# Minibinder edits against the sulfurtransferase SseA

The target was the 3-mercaptopyruvate sulfurtransferase SseA from Bacillales.

Target sequence: MQDVQQASASGSVVLIDSRYARRYAGLEEPIDAKAGHIPGAVNYFWKDVLNADGRWSGVDALEERFVKLGKDDAIIVYCGSGVSACPNVIALEEAGYTNVKLYSGSWSDWISYEENAVAIGNAEAHKDV

Starting binder sequence: MKYEKMSREELRDFIDREKRAFNRVYNKARKDKDISERIREYLIKQAANFDAISEIFAEVMSR

Modelled complex:
């Protein structure tokens, strides 16, 4: 059994929040009861897998996008409800990341548990990317 | 709070299932004259996002 709460607490897993940066930061929340992100999660907005023409990016661009992540890192990807995380899962796999999994319940599931902490702001390690 | 590895086909099927569920909600909401403008705008944005994600996966699956 694999549980995101245990993965988050361990610090040994990279959590990727695929949502728009303002939702990640806690500045905007159009639908969910709580704003913010899973503690420790880094933000990779799902639309950024597309180039300026709105087409799927090439492998070189995807590799550069994810360069701060280790290729063998255990990675869990989420969004609001699971669907928009899917482009990031594929993009990571095309860029050569081999241990990528989906938290399909995503933010809406995470916040449904009172004991789960939330984080706000842009202060996670990925901001140098 | 489960996470799992999913193949491209499993991801496509998940997206399709969620899109069908969303479309049922969206079609009811379009007929509801009392829905707030904020919720209406959110639903329109979500519909566009589902279309974009479906197009991404159609392109990815064809390669």
């Amino acid at each position: 059994m694999q549980d995101v709460q245990q993965a988050s607490a361990s610090g040994s897993v990279v959590l990727i929040d695929s949502r728009y940066a303002r939702r990640y930061a806690g500045l905007e929340e159009p639908i969910d009861a709580k704003a913010g992100h899973i503690p420790g999660a880094v933000n990779y907005f799902w639309k950024d897998v597309l180039n300026a023409d709105g087409r799927w990016s090439g492998v070189d661009a995807l590799e550069e996008r994810f360069v701060k992540l280790g290729k063998d890192d255990a990675i869990i990807v989420y969004c609001g409800s699971g669907v928009s995380a899917c482009p990031n899962v594929i993009a990571l796999e095309e860029a050569g990341y081999t241990n990528v999994k989906l938290y399909s319940g995503s933010w809406s599931d995470w916040i449904s548990y009172e004991e789960n902490a939330v984080a706000i702001g842009n202060a996670e390690a990925h901001k140098d990317v | 709070m489960k996470y799992e590895k999913m193949s491209r086909e499993e991801l496509r099927d998940f997206i399709d299932r969620e899109k069908r569920a969303f479309n049922r909600v969206y079609n009811k909401a379009r007929k509801d004259k009392d829905i707030s403008e904020r919720i209406r705008e959110y639903l329109i944005k979500q519909a566009a996002n589902f279309d974009a994600i479906s197009e991404i996966f159609a392109e990815v699956m064809s390669r």

All structures and binding effects here were predicted by a model, and experiments might show something different.

Step 1. F50M left predicted binding about where it was. In the binder's second helix, phenylalanine and methionine both lay against target V83, which suggested that this hydrophobic contact did not need an aromatic ring. The starting design remained the parent, meaning the best design so far and the one on which the next edits were made.

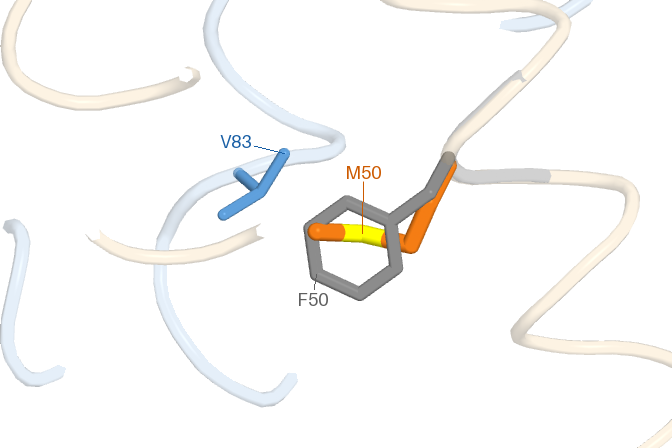
F50M beside target V83, with the old side chain in gray, the new one in orange and the target in blue. In every panel, a dashed line is a polar contact in that particular model; the discussion ignores those that don't recur across predictions.

Step 2. Y3F and E4W together were predicted to impair binding. In the binder's N-terminal loop, F3 kept the tyrosine's contacts with target D3, V4, I76, K101 and Y103 but lost the one with Q2. Binder W4 made the same main-chain hydrogen bond to target L102 as E4 had, and its large ring added no contact. The cost may have come from removing the tyrosine hydroxyl or from leaving a tryptophan without a partner, and neither edit was kept.

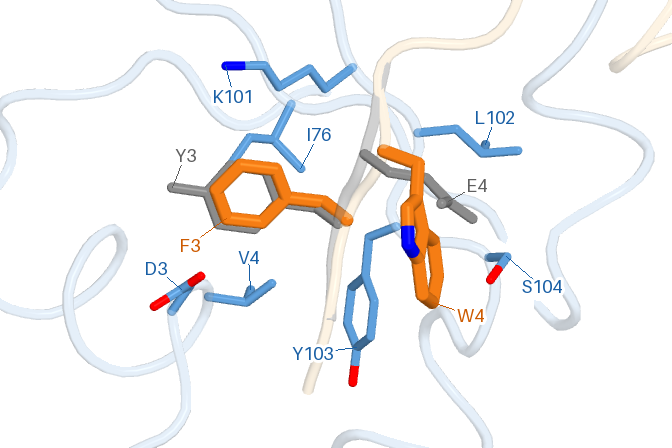
Y3F and E4W with target D3, V4, I76, K101, L102, Y103 and S104.

Step 3. With K5V, R8Y and I53Y, the modelled interaction got much weaker. In the parent, loop residue K5 had formed a salt bridge with target E93, and R8 in the first helix had formed one with target E94. Binder I53, in the second helix, had nestled among target W46, V83, S84 and P87. None of the replacements held a lasting contact, the binder shifted, and its M1 came away from target Q5, Y103 and W110. Both the loss of positive charge beside the glutamates and a poor fit of the bulky tyrosine were plausible causes. All three edits were dropped.

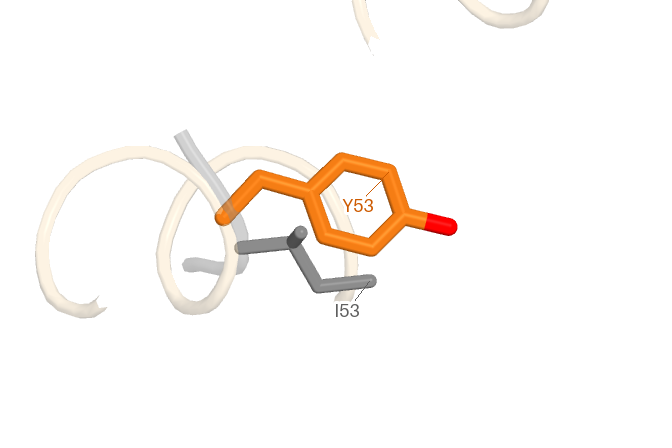
I53Y, with the old binder superimposed on the new pose and no target residue near enough to draw.

Step 4. The design carrying L11M, I39R and A52I outperformed the parent in silico. In the binder's first helix, M11 covered target C86, V89 and I90 as leucine had. In the second, R39 gave up a marginal contact with target I31, while I52 rested against target W46, which alanine had only grazed. Elsewhere, binder N49 gained a hydrogen bond to target K47, binder R38 lost its bond to the backbone of target P30, and binder F57 lost contact with target P87. Fuller coverage of the tryptophan ring was a reasonable explanation for the gain, although A52I was not tested alone. This design became the parent.

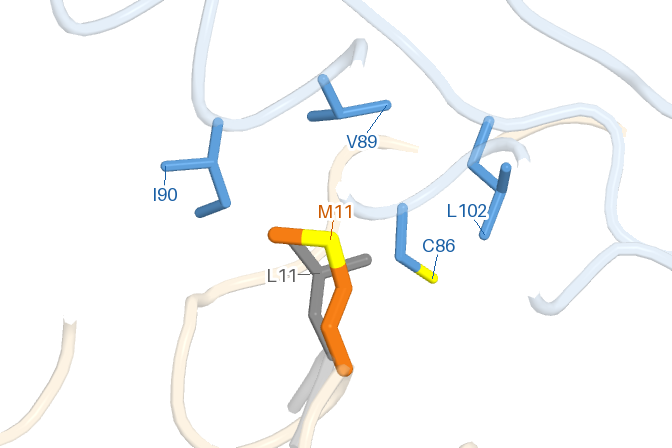
L11M with target C86, V89, I90 and L102.

Step 5. M1S was expected to enhance affinity. The binder's first residue had spread across target V4, Q5, Y103, W110, Y113 and N116, and serine exchanged that packing for a hydrogen bond from its backbone to target D109. A small polar residue may have let the chain end settle more comfortably, but the contacts alone did not explain why the exchange paid off. The edit was carried forward.

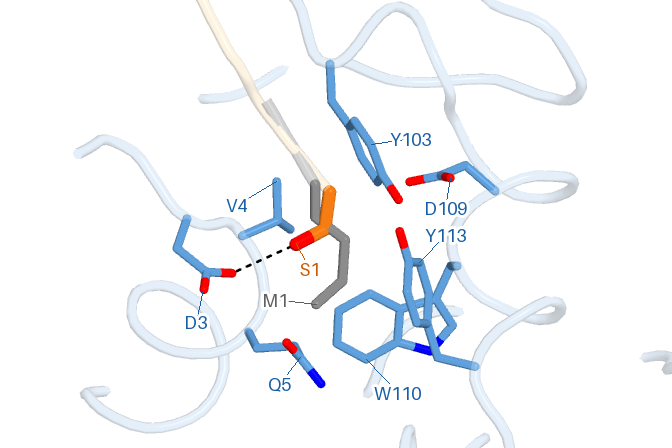
M1S with target D3, V4, Q5, Y103, D109, W110 and Y113.

Step 6. For E4K, K5F and R63L, the predicted effect was negative. Binder K4 preserved the main-chain bond to target L102. F5 lay along target N99, V100 and K101 but could not form the salt bridge to E93. At the binder's C-terminus, L63 gave up the salt bridge to target E94 and only brushed W56. Binder K2 picked up contacts with target Y103, D109 and Y113, which evidently did not compensate. Leaving the neighbouring glutamates without these positive partners was a likely cost, and the parent was retained.

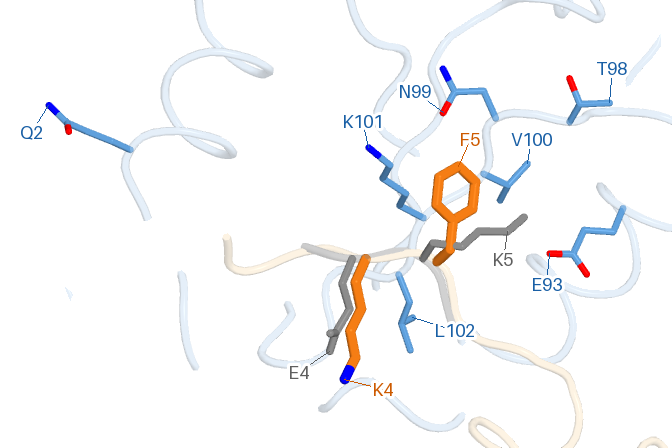
K5F and E4K with target Q2, E93 and the stretch from T98 to L102.

Step 7. K5R and I53T produced a design that underperformed by a wide margin in silico. The binder adopted a different pose, in which neither new residue stayed in touch with the target. The salt bridge from position 5 to target E93 was gone, as was the packing of position 53 against target W46, V83, S84 and P87. Because arginine preserved the charge, suspicion fell mainly on placing a smaller, polar threonine in a largely hydrophobic site. The edits were not separated, however, and both were discarded.

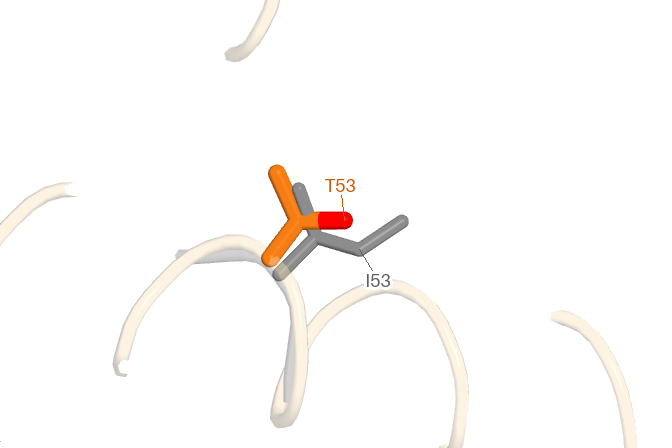
I53T, with the old binder overlaid on the new pose and no target residue within drawing range.

Step 8. K2N and I15V were predicted to improve binding. Binder K2 had only skimmed the target, whereas N2 settled against target D3, V4 and Y103 and hydrogen-bonded to the backbone of V4. Next to it, binder S1 gained a bond to the backbone of target Q2. In the first helix, V15 kept isoleucine's contacts with target V83 and C86, while binder R8 stopped touching target I90. A short amide is well suited to pairing with exposed backbone, so better anchoring of the loop may have driven the gain, though a contribution from V15 could not be excluded. Both edits passed into the new parent.

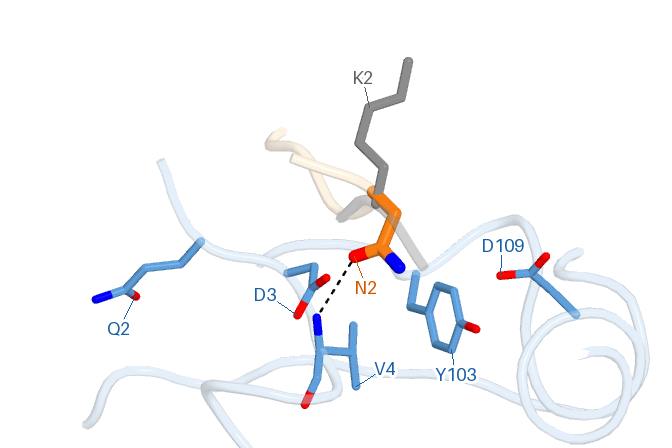
K2N with target Q2, D3, V4, Y103 and D109.

Step 9. Y42F performed on a par with the parent in silico. Either ring in the binder's second helix leaned on target I31, so the hydroxyl appeared dispensable. Binder S1 also gained packing against target Q2, without evident benefit, and the edit was not adopted.

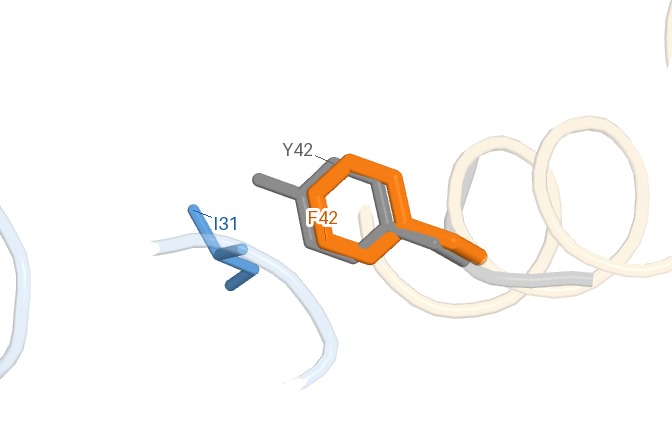
Y42F beside target I31.

Step 10. The predicted effect of R38M was neutral. By this stage R38, in the binder's second helix, made only glancing contact with target P30, and methionine made none that persisted. There seemed to be little to lose at this edge of the interface, and the parent kept its arginine.

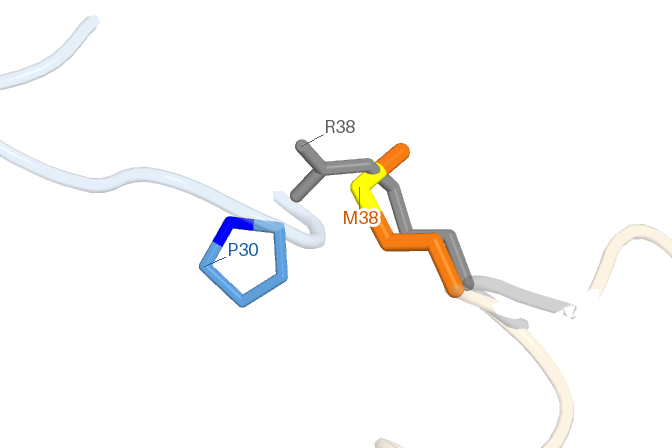
R38M near target P30.

Step 11. Pairing Y42F with N49D left the modelled interaction about as strong as before. Binder F42 reached target P30 as well as I31. Further along the second helix, D49 stayed against target W46 and turned the hydrogen bond with K47 into a salt bridge. A surface charge pair must compete with water, which may be why it offered no clear advantage over the neutral amide. The parent stood.

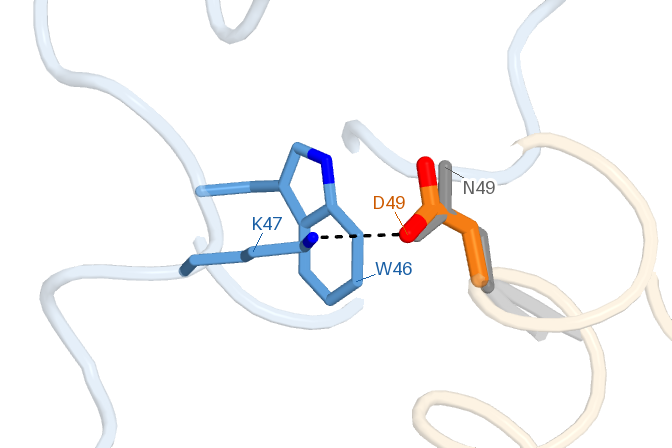
N49D with target W46 and K47.

Step 12. A21E, I44E and N49D were expected to leave affinity essentially unchanged. Binder positions 21 and 44, in the first and second helices respectively, had no stable contact with the target before or after, which probably explained their tolerance of glutamate. Binder D49 again paired with target K47, and binder S1 gained packing against target Q2. None of the edits was taken forward.

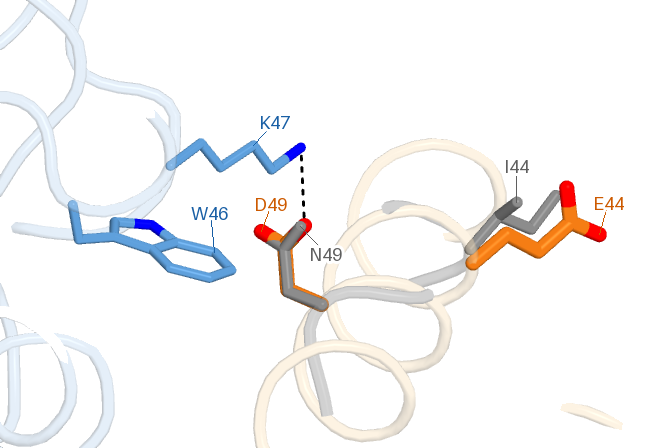
N49D and I44E, shown with target W46 and K47.

Step 13. Y42F with A48G was predicted neither to improve nor to impair binding appreciably. Binder F42 lay against target P30 and I31, while position 48 did not engage the target as alanine or as glycine. Glycine tends to destabilize helices, but no net penalty showed for this pair. The parent stayed as it was.

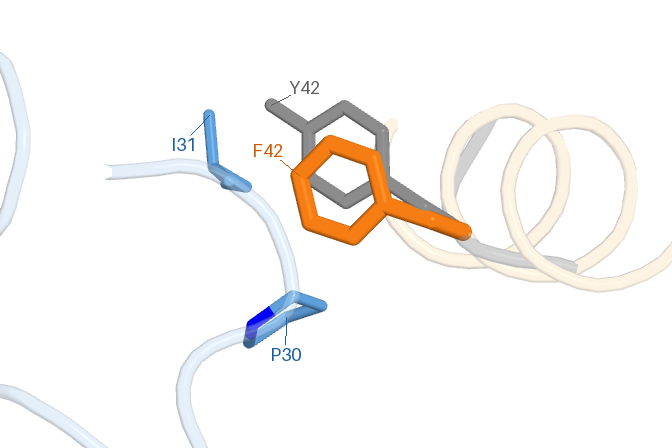
Y42F with target P30 and I31.

Step 14. N49D on its own roughly matched the parent in silico. The binder's aspartate kept the contact with target W46 and formed the salt bridge to K47 once more. With no other edit to mask a benefit, this step indicated that the hydrogen bond and the charge pair served about equally well. N49 was retained.

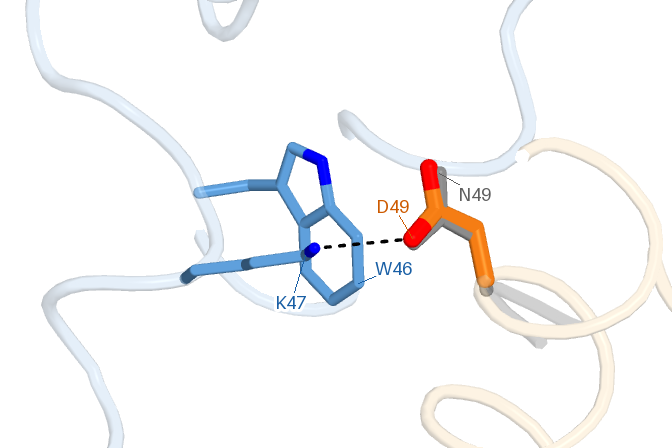
N49D beside target W46 and K47.

Step 15. E41D made no clear difference to the modelled interaction. Neither acid at this position in the binder's second helix held on to the target. A salt bridge between binder E59 and target R55 disappeared elsewhere, suggesting that it contributed little. The edit was set aside.

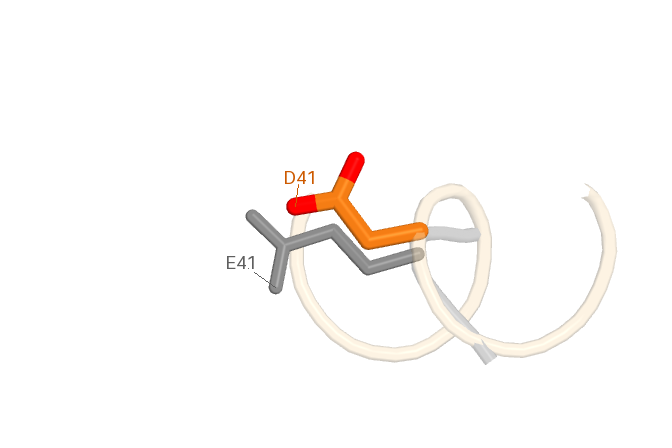
E41D, with no target residue close enough to be shown.

Step 16. For S7T, Y26L and Y42F, the predicted effect was again neutral. Binder position 7, in the loop, and position 26, in the first helix, made no sustained target contact with either side chain, and F42 kept the contact with target I31. The largely unaltered interface was consistent with the result, and the parent was not replaced.

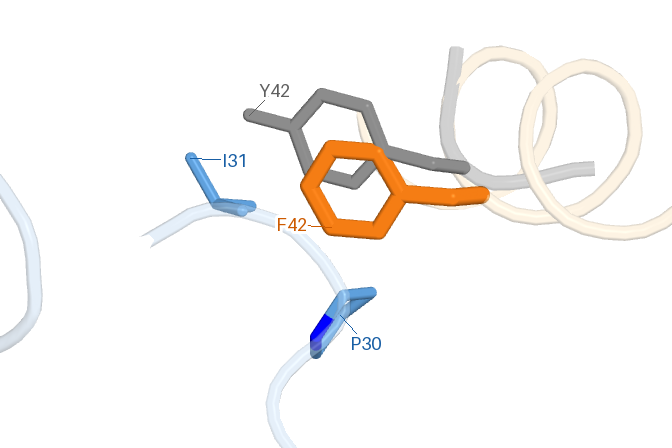
Y42F near target P30 and I31.

The best design overall came from step 8. It carried M1S, K2N, L11M, I15V, I39R and A52I, far outperformed the starting binder in silico, and had a confidently predicted interface.

Final binder sequence: SNYEKMSREEMRDFVDREKRAFNRVYNKARKDKDISERRREYLIKQAANFDIISEIFAEVMSR

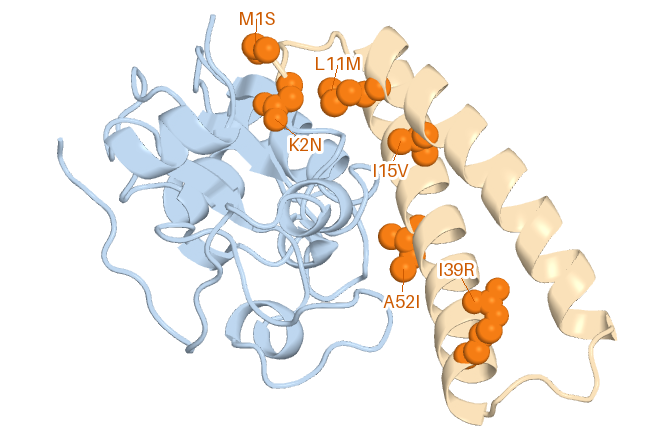
The whole final complex, with the target in pale blue, the binder in pale orange and the side chains that differ from the start as orange spheres.

The predictions favored a binder that covered the target's hydrophobic surface with both helices. Binder M11, F14 and V15 gathered around target C86, between them reaching V83, V89 and I90. From the second helix, I52 and I53 met target W46, I53 and I56 met P87, and F57 and V60 met I90. Nonpolar side chains suited all these positions, and either phenylalanine or methionine served at binder position 50.

In the binder's N-terminal loop, the predictions favored small polar residues at positions 1 and 2, where S1 and N2 bonded to the target backbone. They were followed by Y3, which lay against target I76, K101 and Y103 and in the final design hydrogen-bonded to Q2. Binder position 4 held target L102 through its main chain with every side chain tried. Around the rim, the favored design placed R8 and R63 against target E94, while either asparagine or aspartate at binder position 49 suited target K47. The edits tried at binder positions 7, 21, 26, 38, 41, 42, 44 and 48 offered no predicted gain.

The predictions most strongly disfavored the designs that replaced binder I53 with tyrosine or threonine, although both also changed K5. Every design that changed K5 underperformed in silico, yet its salt bridge to target E93 was absent from the final interface, so its own importance remained uncertain. Since all the setbacks involved combined edits, the cautious reading was to keep a branched hydrophobic residue at position 53, and to avoid both the Y3F and E4W pairing and the removal of positive charges facing target E93 and E94.